# Antibody Fv variants against a Eubacteriales helix-turn-helix protein

This site asks a binder to cover nonpolar side chains on a largely helical surface while accommodating the lysines and glutamates around them. Burying hydrocarbon is generally favorable, but taking water away from a charge is costly unless a partner replaces it. The target is a helix-turn-helix domain protein from Eubacteriales, possibly one domain of a longer chain.

Target sequence: MNELFMGLAWNKKLEILRTIKGWSQIEAAEQCQTNQKAYWNWEKGKVCPRRDSQKVIAAAFGVDIKEIFGNEYKSA

Starting Fv: VH: QVQLQESGPGLVKPSQTLSLTCSFSGFSLSTFGNIVGWIRQPSGKGLEWLAHILWDGGEFYNPSLKSRLTISKDTSKNQVSLKITSVTAADTAVYFCAHDSIAIIGYGYWGQGTLVTVSS VL: DIQMTQSTSSLSASVGDRVTITCRASQSVDDFLNWYQQKPGKAVKLLIYYASNLFSGVPSRFSGSGSGTDYTLTISSLQQEDFATYFCQQAKYSPSTFGQGTKLEIK

A model of the two together, with the target as the first chain:
């Protein structure tokens, strides 16, 4: 049912969600309460967001945290 | 099974508001990842994306038409509506609603379309 | 807006032929590229999503390939029911945009 999205890495999920929202990376950074460089590093998979950032990201995209980052216990 | 069906007025006079309804089944628009979009096709021409509405209520519009478009949903009725104000002959087209899914990022299921003609 | 160009507007082929239809984006769409089939009087059908994934219920003779700006839909052995117009669509940038279509006529 959600075969493509479920199989994607968390950073690719960010790119897809941003695309669906029609946001630039600058706009996504603003929505995620961060700067463009930090957001760019997340989307490229260079830096995994910390748990507090993961919560802000999930809220910005209007999804449960596990839809992007998986089970909290496993993504720590 | 995902199914969608458009309903509309058939004929609309210039300057009036065109109202369309998409009735669907097989998914809930309140469930994460479900998207309903509107696409139109003038006779013998290509497809033009108009708008979509997300599971969280987010509304997104083609900038070329944004000032005239309103998309809305009634999740309890499994319906999405599109209004186009101040119509002209250029708005004559077949109008489709379609289900987009974040899982595939593409319109997997379409209605059959409804023809709307703008004429005096 | 991202322009999607299908260089061939009409194409004739015989049942059994291998057919390719091409689509070019004005900038990279990073595999967010879909292919659709449209027949007169019928609902549009998704064939291929995310450049190369076959949609459920679509015959395996359909395949997609390409990357970046250049994408291809292939029908490995054309059938009578494949007479239709084929559209590509980019889903990377808003507004989502479609190619102008390639009408496949069966001889």
């Amino acid at each position: 049912m959600n075969e493509l999205f479920m199989g994607l890495a968390w950073n690719k999920k960010l790119e897809i969600l941003r695309t669906i929202k029609g946001w630039s990376q600058i706009e996504a950074a603003e929505q995620c309460q961060t700067n463009q460089k930090a957001y760019w590093n997340w989307e490229k998979g260079k830096v995994c967001p910390r748990r507090d950032s993961q919560k802000v990201i999930a809220a910005a995209f209007g999804v449960d945290i596990k839809e992007i980052f998986g089970n909290e216990y496993k993504s720590a | 099974q995902v199914q969608l069906q458009e309903s509309g007025p058939g004929l609309v006079k210039p300057s009036q508001t065109l109202s369309l309804t998409c009735s669907f089944s097989g998914f809930s628009l309140s469930t994460f990842g479900n998207i309903v979009g509107w696409i139109r096709q003038p006779s013998g021409k290509g497809l033009e994306w108009l708008a979509h509405i997300l599971w969280d209520g987010g509304e997104f519009y083609n900038p070329s038409l944004k000032s005239r478009l309103t998309i809305s949903k009634d999740t309890s009725k499994n319906q999405v509506s599109l209004k186009i104000t101040s119509v002209t002959a250029a708005d004559t087209a077949v109008y489709f609603c379609a289900h987009d899914s974040i899982a595939i990022i593409g319109y997997g299921y379409w209605g059959q379309g409804t023809l709307v003609t703008v004429s005096s | 807006d991202i322009q999607m160009t299908q260089s061939t507007s009409s194409l004739s082929a015989s049942v059994g032929d291998r057919v390719t239809i091409t689509c070019r984006a004005s900038q990279s769409v990073d595999d967010f590229l879909n292919w659709y089939q449209q027949k007169p009087g019928k609902a549009v059908k998704l064939l291929i999503y995310y450049a190369s994934n076959l949609f459920s219920g679509v015959p395996s003779r359909f395949s997609g390939s390409g990357s970046g700006t250049d994408y291809t839909l292939t029908i490995s052995s054309l059938q009578q029911e494949d007479f239709a117009t084929y559209f590509c669509q980019q889903a990377k940038y808003s507004p989502s945009t479609f190619g102008q279509g390639t009408k496949l006529e069966i001889k």

All structures and outcomes here are predictions from models, and none has been checked by experiment. HC and LC mark the binder's heavy and light chains, each numbered sequentially rather than by an antibody scheme. Every mutant is made from, and compared with, the best design so far, called the reference.

## CDR-H3 and the target's N-terminus

HC A103V, in CDR-H3, comes out behind the starting reference in the prediction. The alanine rests against target Asn2, whereas the valine mutant cannot be placed with confidence. Branching close to the backbone may crowd the loop, but there are no reliable contacts to confirm this.

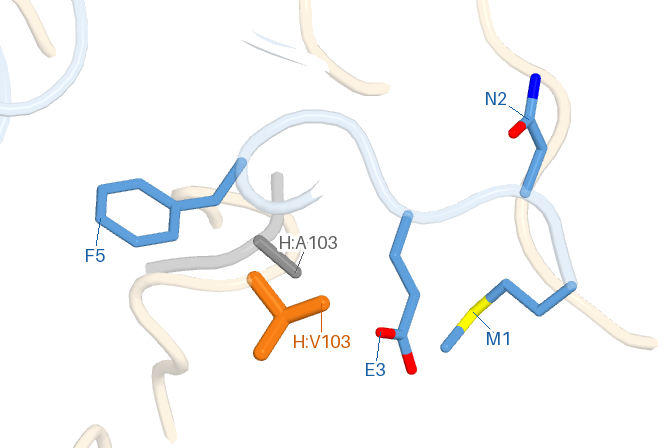
HC A103V near target Met1, Asn2, Glu3 and Phe5, with the old side chain in gray, the new one in orange and target residues in blue. Only one of the repeated predictions is pictured each time, with dashes for its possible hydrogen bonds; the description keeps to bonds found in a majority of the models.

The framework edit LC Y49F comes out about level with the reference. Either ring lies against target Leu4, so the tyrosine hydroxyl appears to add little. Like any edit that only draws level, it is not carried forward.

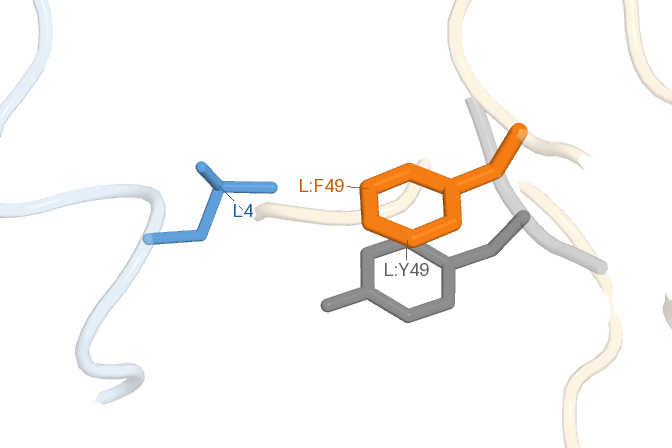
LC Y49F beside target Leu4.

With HC A103M, the prediction is essentially unchanged. In place of alanine's contact with target Asn2, methionine meets target Phe5 and Met6, and its backbone hydrogen-bonds to that of target Leu4 and Phe5. A long side chain evidently fits, though the contacts do not explain why it brings no gain.

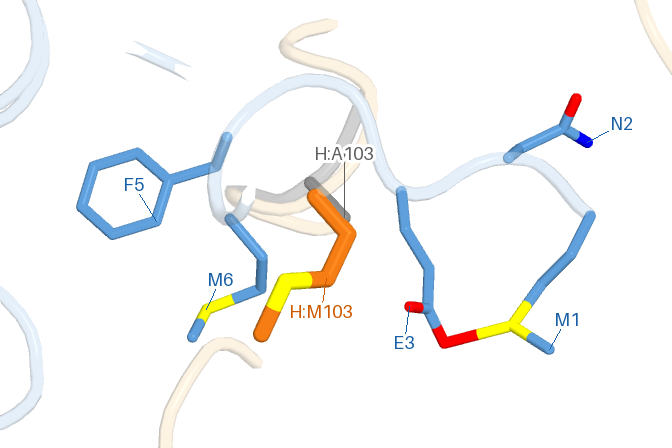
HC A103M with target Asn2, Phe5, Met6 and their neighbors.

Next along the loop, HC I104T also comes out even. Isoleucine only grazes target Leu4, and the smaller, more polar threonine makes no lasting contact. There seems to be little here to lose.

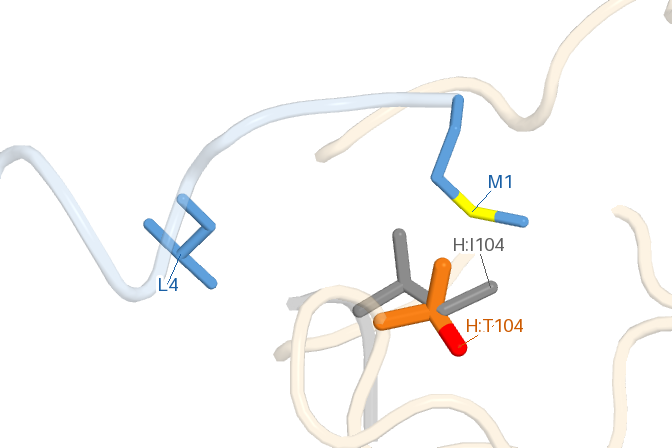
HC I104T near target Met1 and Leu4.

## The nonpolar patch and its borders

In CDR-H2, HC D56Q makes no clear difference to the prediction. Aspartate forms a salt bridge with target Lys21, while neutral glutamine merely brushes target Lys21, Phe61 and Gly62. Elsewhere, HC Ile105 reaches target Thr19 and LC Tyr50 settles against target Lys12, as LC Tyr49 leaves target Leu4. These shifts may offset the lost bridge, or the bridge may be worth little.

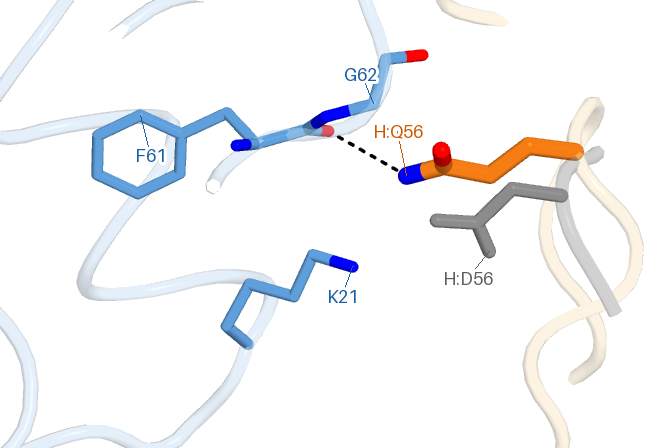
HC D56Q with target Lys21, Phe61 and Gly62.

HC I102F puts the mutant behind in the prediction. In the reference, this CDR-H3 isoleucine nestles among target Phe5, Ile16, Leu17 and Ile20, at the heart of the nonpolar patch. Phenylalanine yields no dependable model of the complex. Both residues are hydrophobic, so the likely difficulty is the size and shape of the rigid ring.

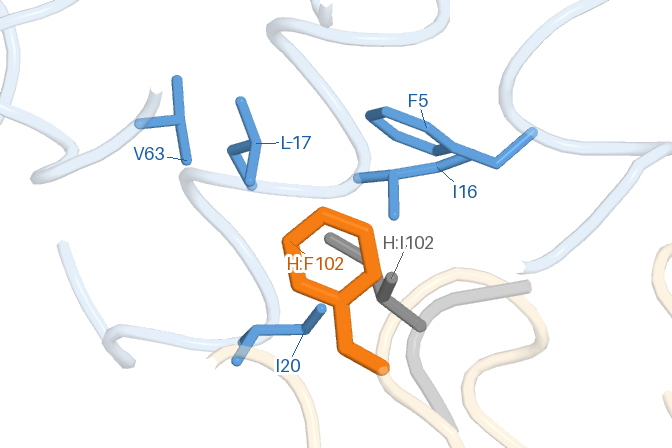
HC I102F among target Phe5, Ile16, Leu17, Ile20 and Val63.

The CDR-L2 edit LC Y50H finishes level with the reference. Tyrosine leans on target Leu4 and hydrogen-bonds to target Lys12. Histidine keeps the hydrogen bond, but both it and LC Tyr49 lose touch with the leucine, which suggests that this packing is dispensable.

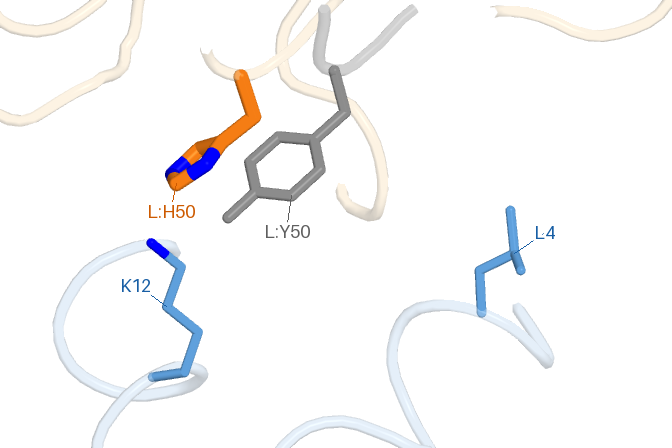
LC Y50H beside target Leu4 and Lys12.

LC Y50L likewise comes out neither ahead nor behind. Leucine cannot make tyrosine's hydrogen bond and holds no stable contact with the target, and LC Tyr49 again parts from target Leu4. Taken together, the two mutants imply that neither the packing nor the hydrogen bond of LC Tyr50 contributes much.

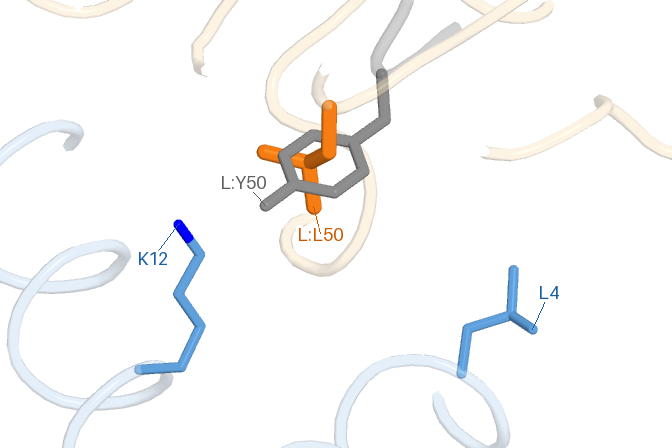
LC Y50L beside target Leu4 and Lys12.

Back in CDR-H3, HC A103S leaves the prediction about where it is. Serine retains the contact with target Asn2 and adds a hydrogen bond to the backbone of target Met1, perhaps only replacing one to water. Since serine and the larger methionine are both tolerated, valine's problem looks more like branching than bulk. The starting design is still the reference.

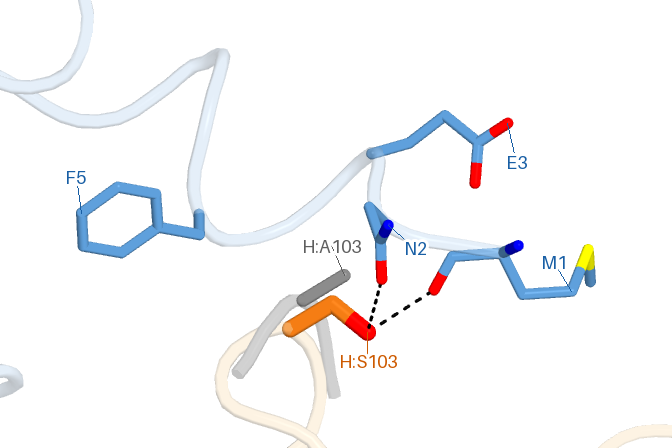
HC A103S near target Met1, Asn2, Glu3 and Phe5.

## The heavy-chain loops around target Ile20 and Lys21

HC F60V, in CDR-H2, comes out far ahead in the prediction and becomes the reference. Valine lies against target Lys21, as phenylalanine does, and the gains appear elsewhere: HC His52 meets target Ile20, and LC Lys92 makes a backbone hydrogen bond with target Thr19. A plausible reading is that removing the bulky ring lets both chains seat better against the end of this target helix.

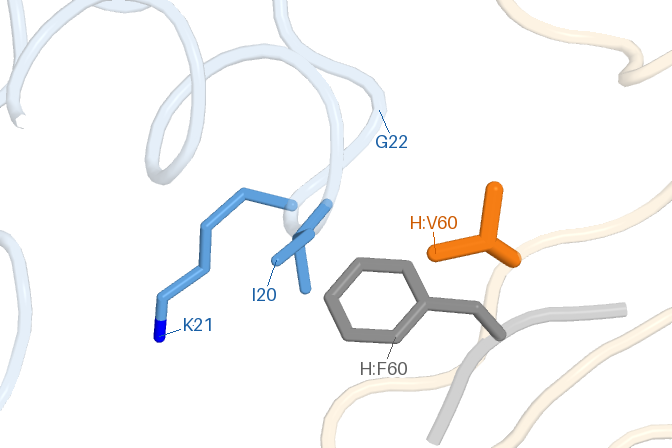
HC F60V with target Ile20, Lys21 and Gly22.

Against this new reference, the CDR-H3 edit HC I105Q falls far behind in the prediction. Isoleucine here spans target Leu4 and Ile16, whereas glutamine lies on target Ile16 and Ile20. Target Leu4 also loses its backbone hydrogen bond with HC Ala103 and its contact with LC Tyr50. New contacts, from HC Ala103 to target Phe5, LC Phe32 to target Glu15 and LC Tyr50 to target Lys12, do not compensate. Placing a polar amide against hydrocarbon is probably part of the cost.

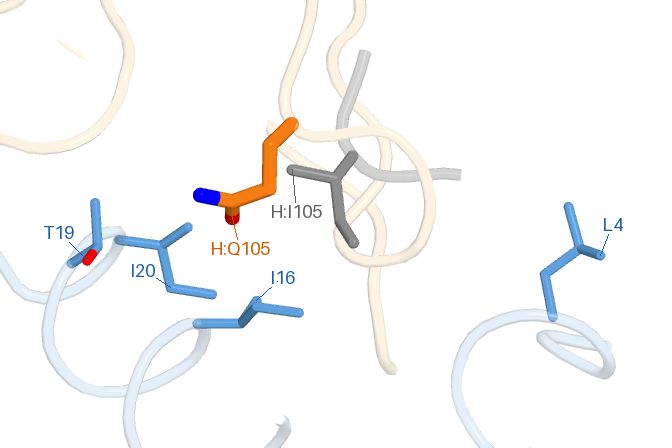
HC I105Q among target Leu4, Ile16, Thr19 and Ile20.

HC L54D comes out ahead in the prediction and joins HC Val60 in the reference. This CDR-H2 position exchanges leucine's contact with target Ile20 for a salt bridge to target Lys21. HC Asp56 also comes to rest on target Gly62, while HC Ile105 slips off target Leu4. Next to the lysine, a complementary charge appears to be worth more than the nonpolar contact it replaces.

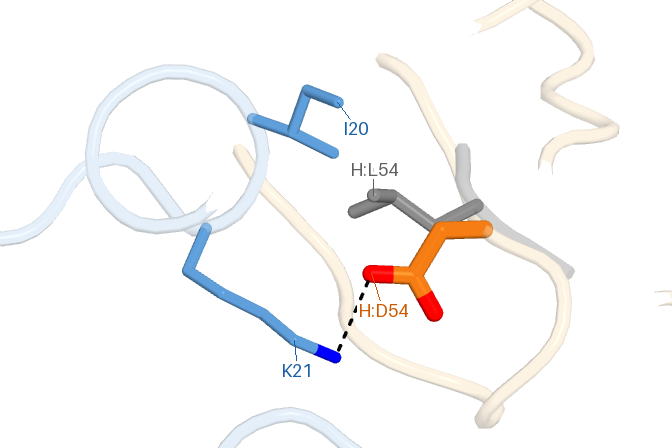
HC L54D beside target Ile20 and Lys21.

In CDR-H3, HC D100F moves the design ahead in the prediction and is carried forward too. Aspartate has no consistent partner on the target, but phenylalanine reaches target Ile20. In addition, HC Phe32 meets target Leu17 and HC Ile105 regains target Leu4. The benefit may come from covering more of the nonpolar patch, from removing a charge beside it, or from both.

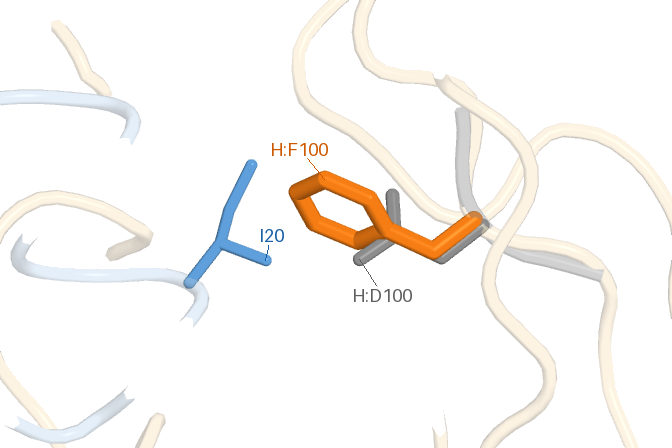
HC D100F beside target Ile20.

## CDR-H3 from target Glu3 to Ile20

On the reference now carrying HC L54D/F60V/D100F, HC A103S again comes out level. Alanine in this setting makes a backbone-to-backbone hydrogen bond with target Leu4. Serine keeps it, adds another with target Phe5 and touches target Glu3. As before, extra contacts at this position bring no predicted advantage, and alanine stays.

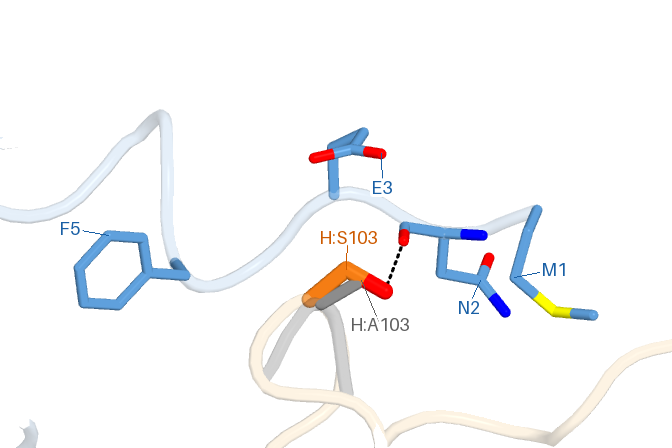
HC A103S with target Met1, Asn2, Glu3 and Phe5.

The prediction places HC I105W far behind the reference. Where isoleucine touches target Leu4 and Ile16, tryptophan spreads over target Ile16, Thr19 and Ile20. HC Ile102 loses target Ile16, and LC Tyr49 loses target Leu4, so the large ring may be displacing its neighbors. Both glutamine and tryptophan shift toward target Ile20 and fare poorly, suggesting a need for a compact aliphatic side chain. Losing this position's contact with target Leu4 is unlikely to be the whole cause, since HC L54D does so as well.

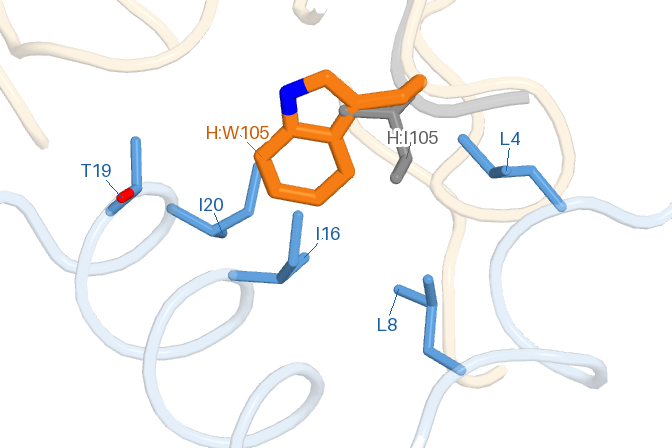
HC I105W among target Leu4, Leu8, Ile16, Thr19 and Ile20.

HC F100M comes out behind in the prediction, so phenylalanine stays. Methionine does not sustain the ring's contact with target Ile20. HC Ile105 and LC Tyr49 also let go of target Leu4, and LC Lys92 loses its backbone hydrogen bond with target Thr19. With both aspartate and methionine trailing phenylalanine, a nonpolar side chain alone seems insufficient, and the broad, rigid ring probably matters.

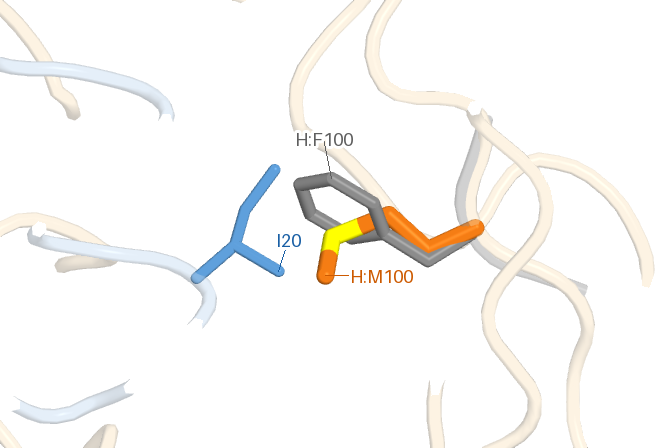
HC F100M beside target Ile20.

## The interface as a whole

The best design of the series carries HC L54D/F60V/D100F with an unchanged LC, and comes out far ahead of the start in the prediction.

Its sequence: VH: QVQLQESGPGLVKPSQTLSLTCSFSGFSLSTFGNIVGWIRQPSGKGLEWLAHIDWDGGEVYNPSLKSRLTISKDTSKNQVSLKITSVTAADTAVYFCAHFSIAIIGYGYWGQGTLVTVSS VL: DIQMTQSTSSLSASVGDRVTITCRASQSVDDFLNWYQQKPGKAVKLLIYYASNLFSGVPSRFSGSGSGTDYTLTISSLQQEDFATYFCQQAKYSPSTFGQGTKLEIK

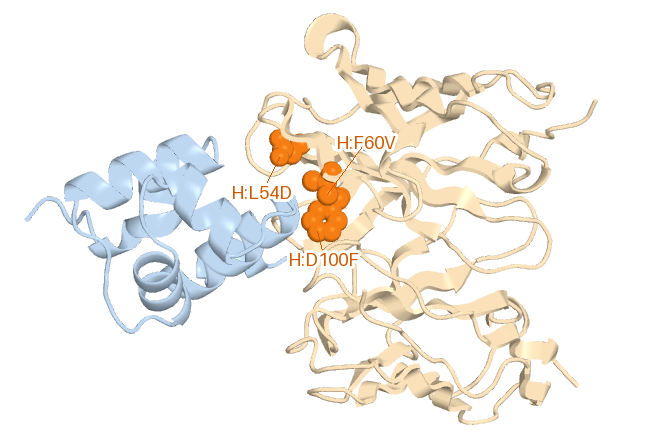
The whole final complex, with the target in pale blue, the binder in pale orange and the side chains that differ from the start as orange spheres.

Its interface is modelled with confidence and centers on target Ile20, which is surrounded by HC Ile35, His52, Trp55, Phe100 and Ile102. HC Phe32 extends the cover over target Phe5, Leu17 and Val63. At the borders, HC Asp54 and Asp56 pair with target Lys21, and LC Lys92 with target Glu15. LC Asp30 pairs with target Lys12, although it also sits near the like charge of target Glu15.

For this target, the predictions favor closely fitted nonpolar side chains in CDR-H3: phenylalanine at HC position 100 and isoleucine at HC positions 102 and 105. Beside target Lys21, they favor aspartate at HC position 54 and compact valine at HC position 60, the edit with the largest predicted gain. They are largely indifferent to the substitutions tried at HC positions 56 and 104 and LC positions 49 and 50, though these are compared only on the starting design. HC position 103 accepts alanine, serine or methionine, but valine is disfavored. The other choices the predictions argue against are phenylalanine at HC position 60 or 102, aspartate or flexible methionine at HC position 100, and a polar or very bulky side chain at HC position 105.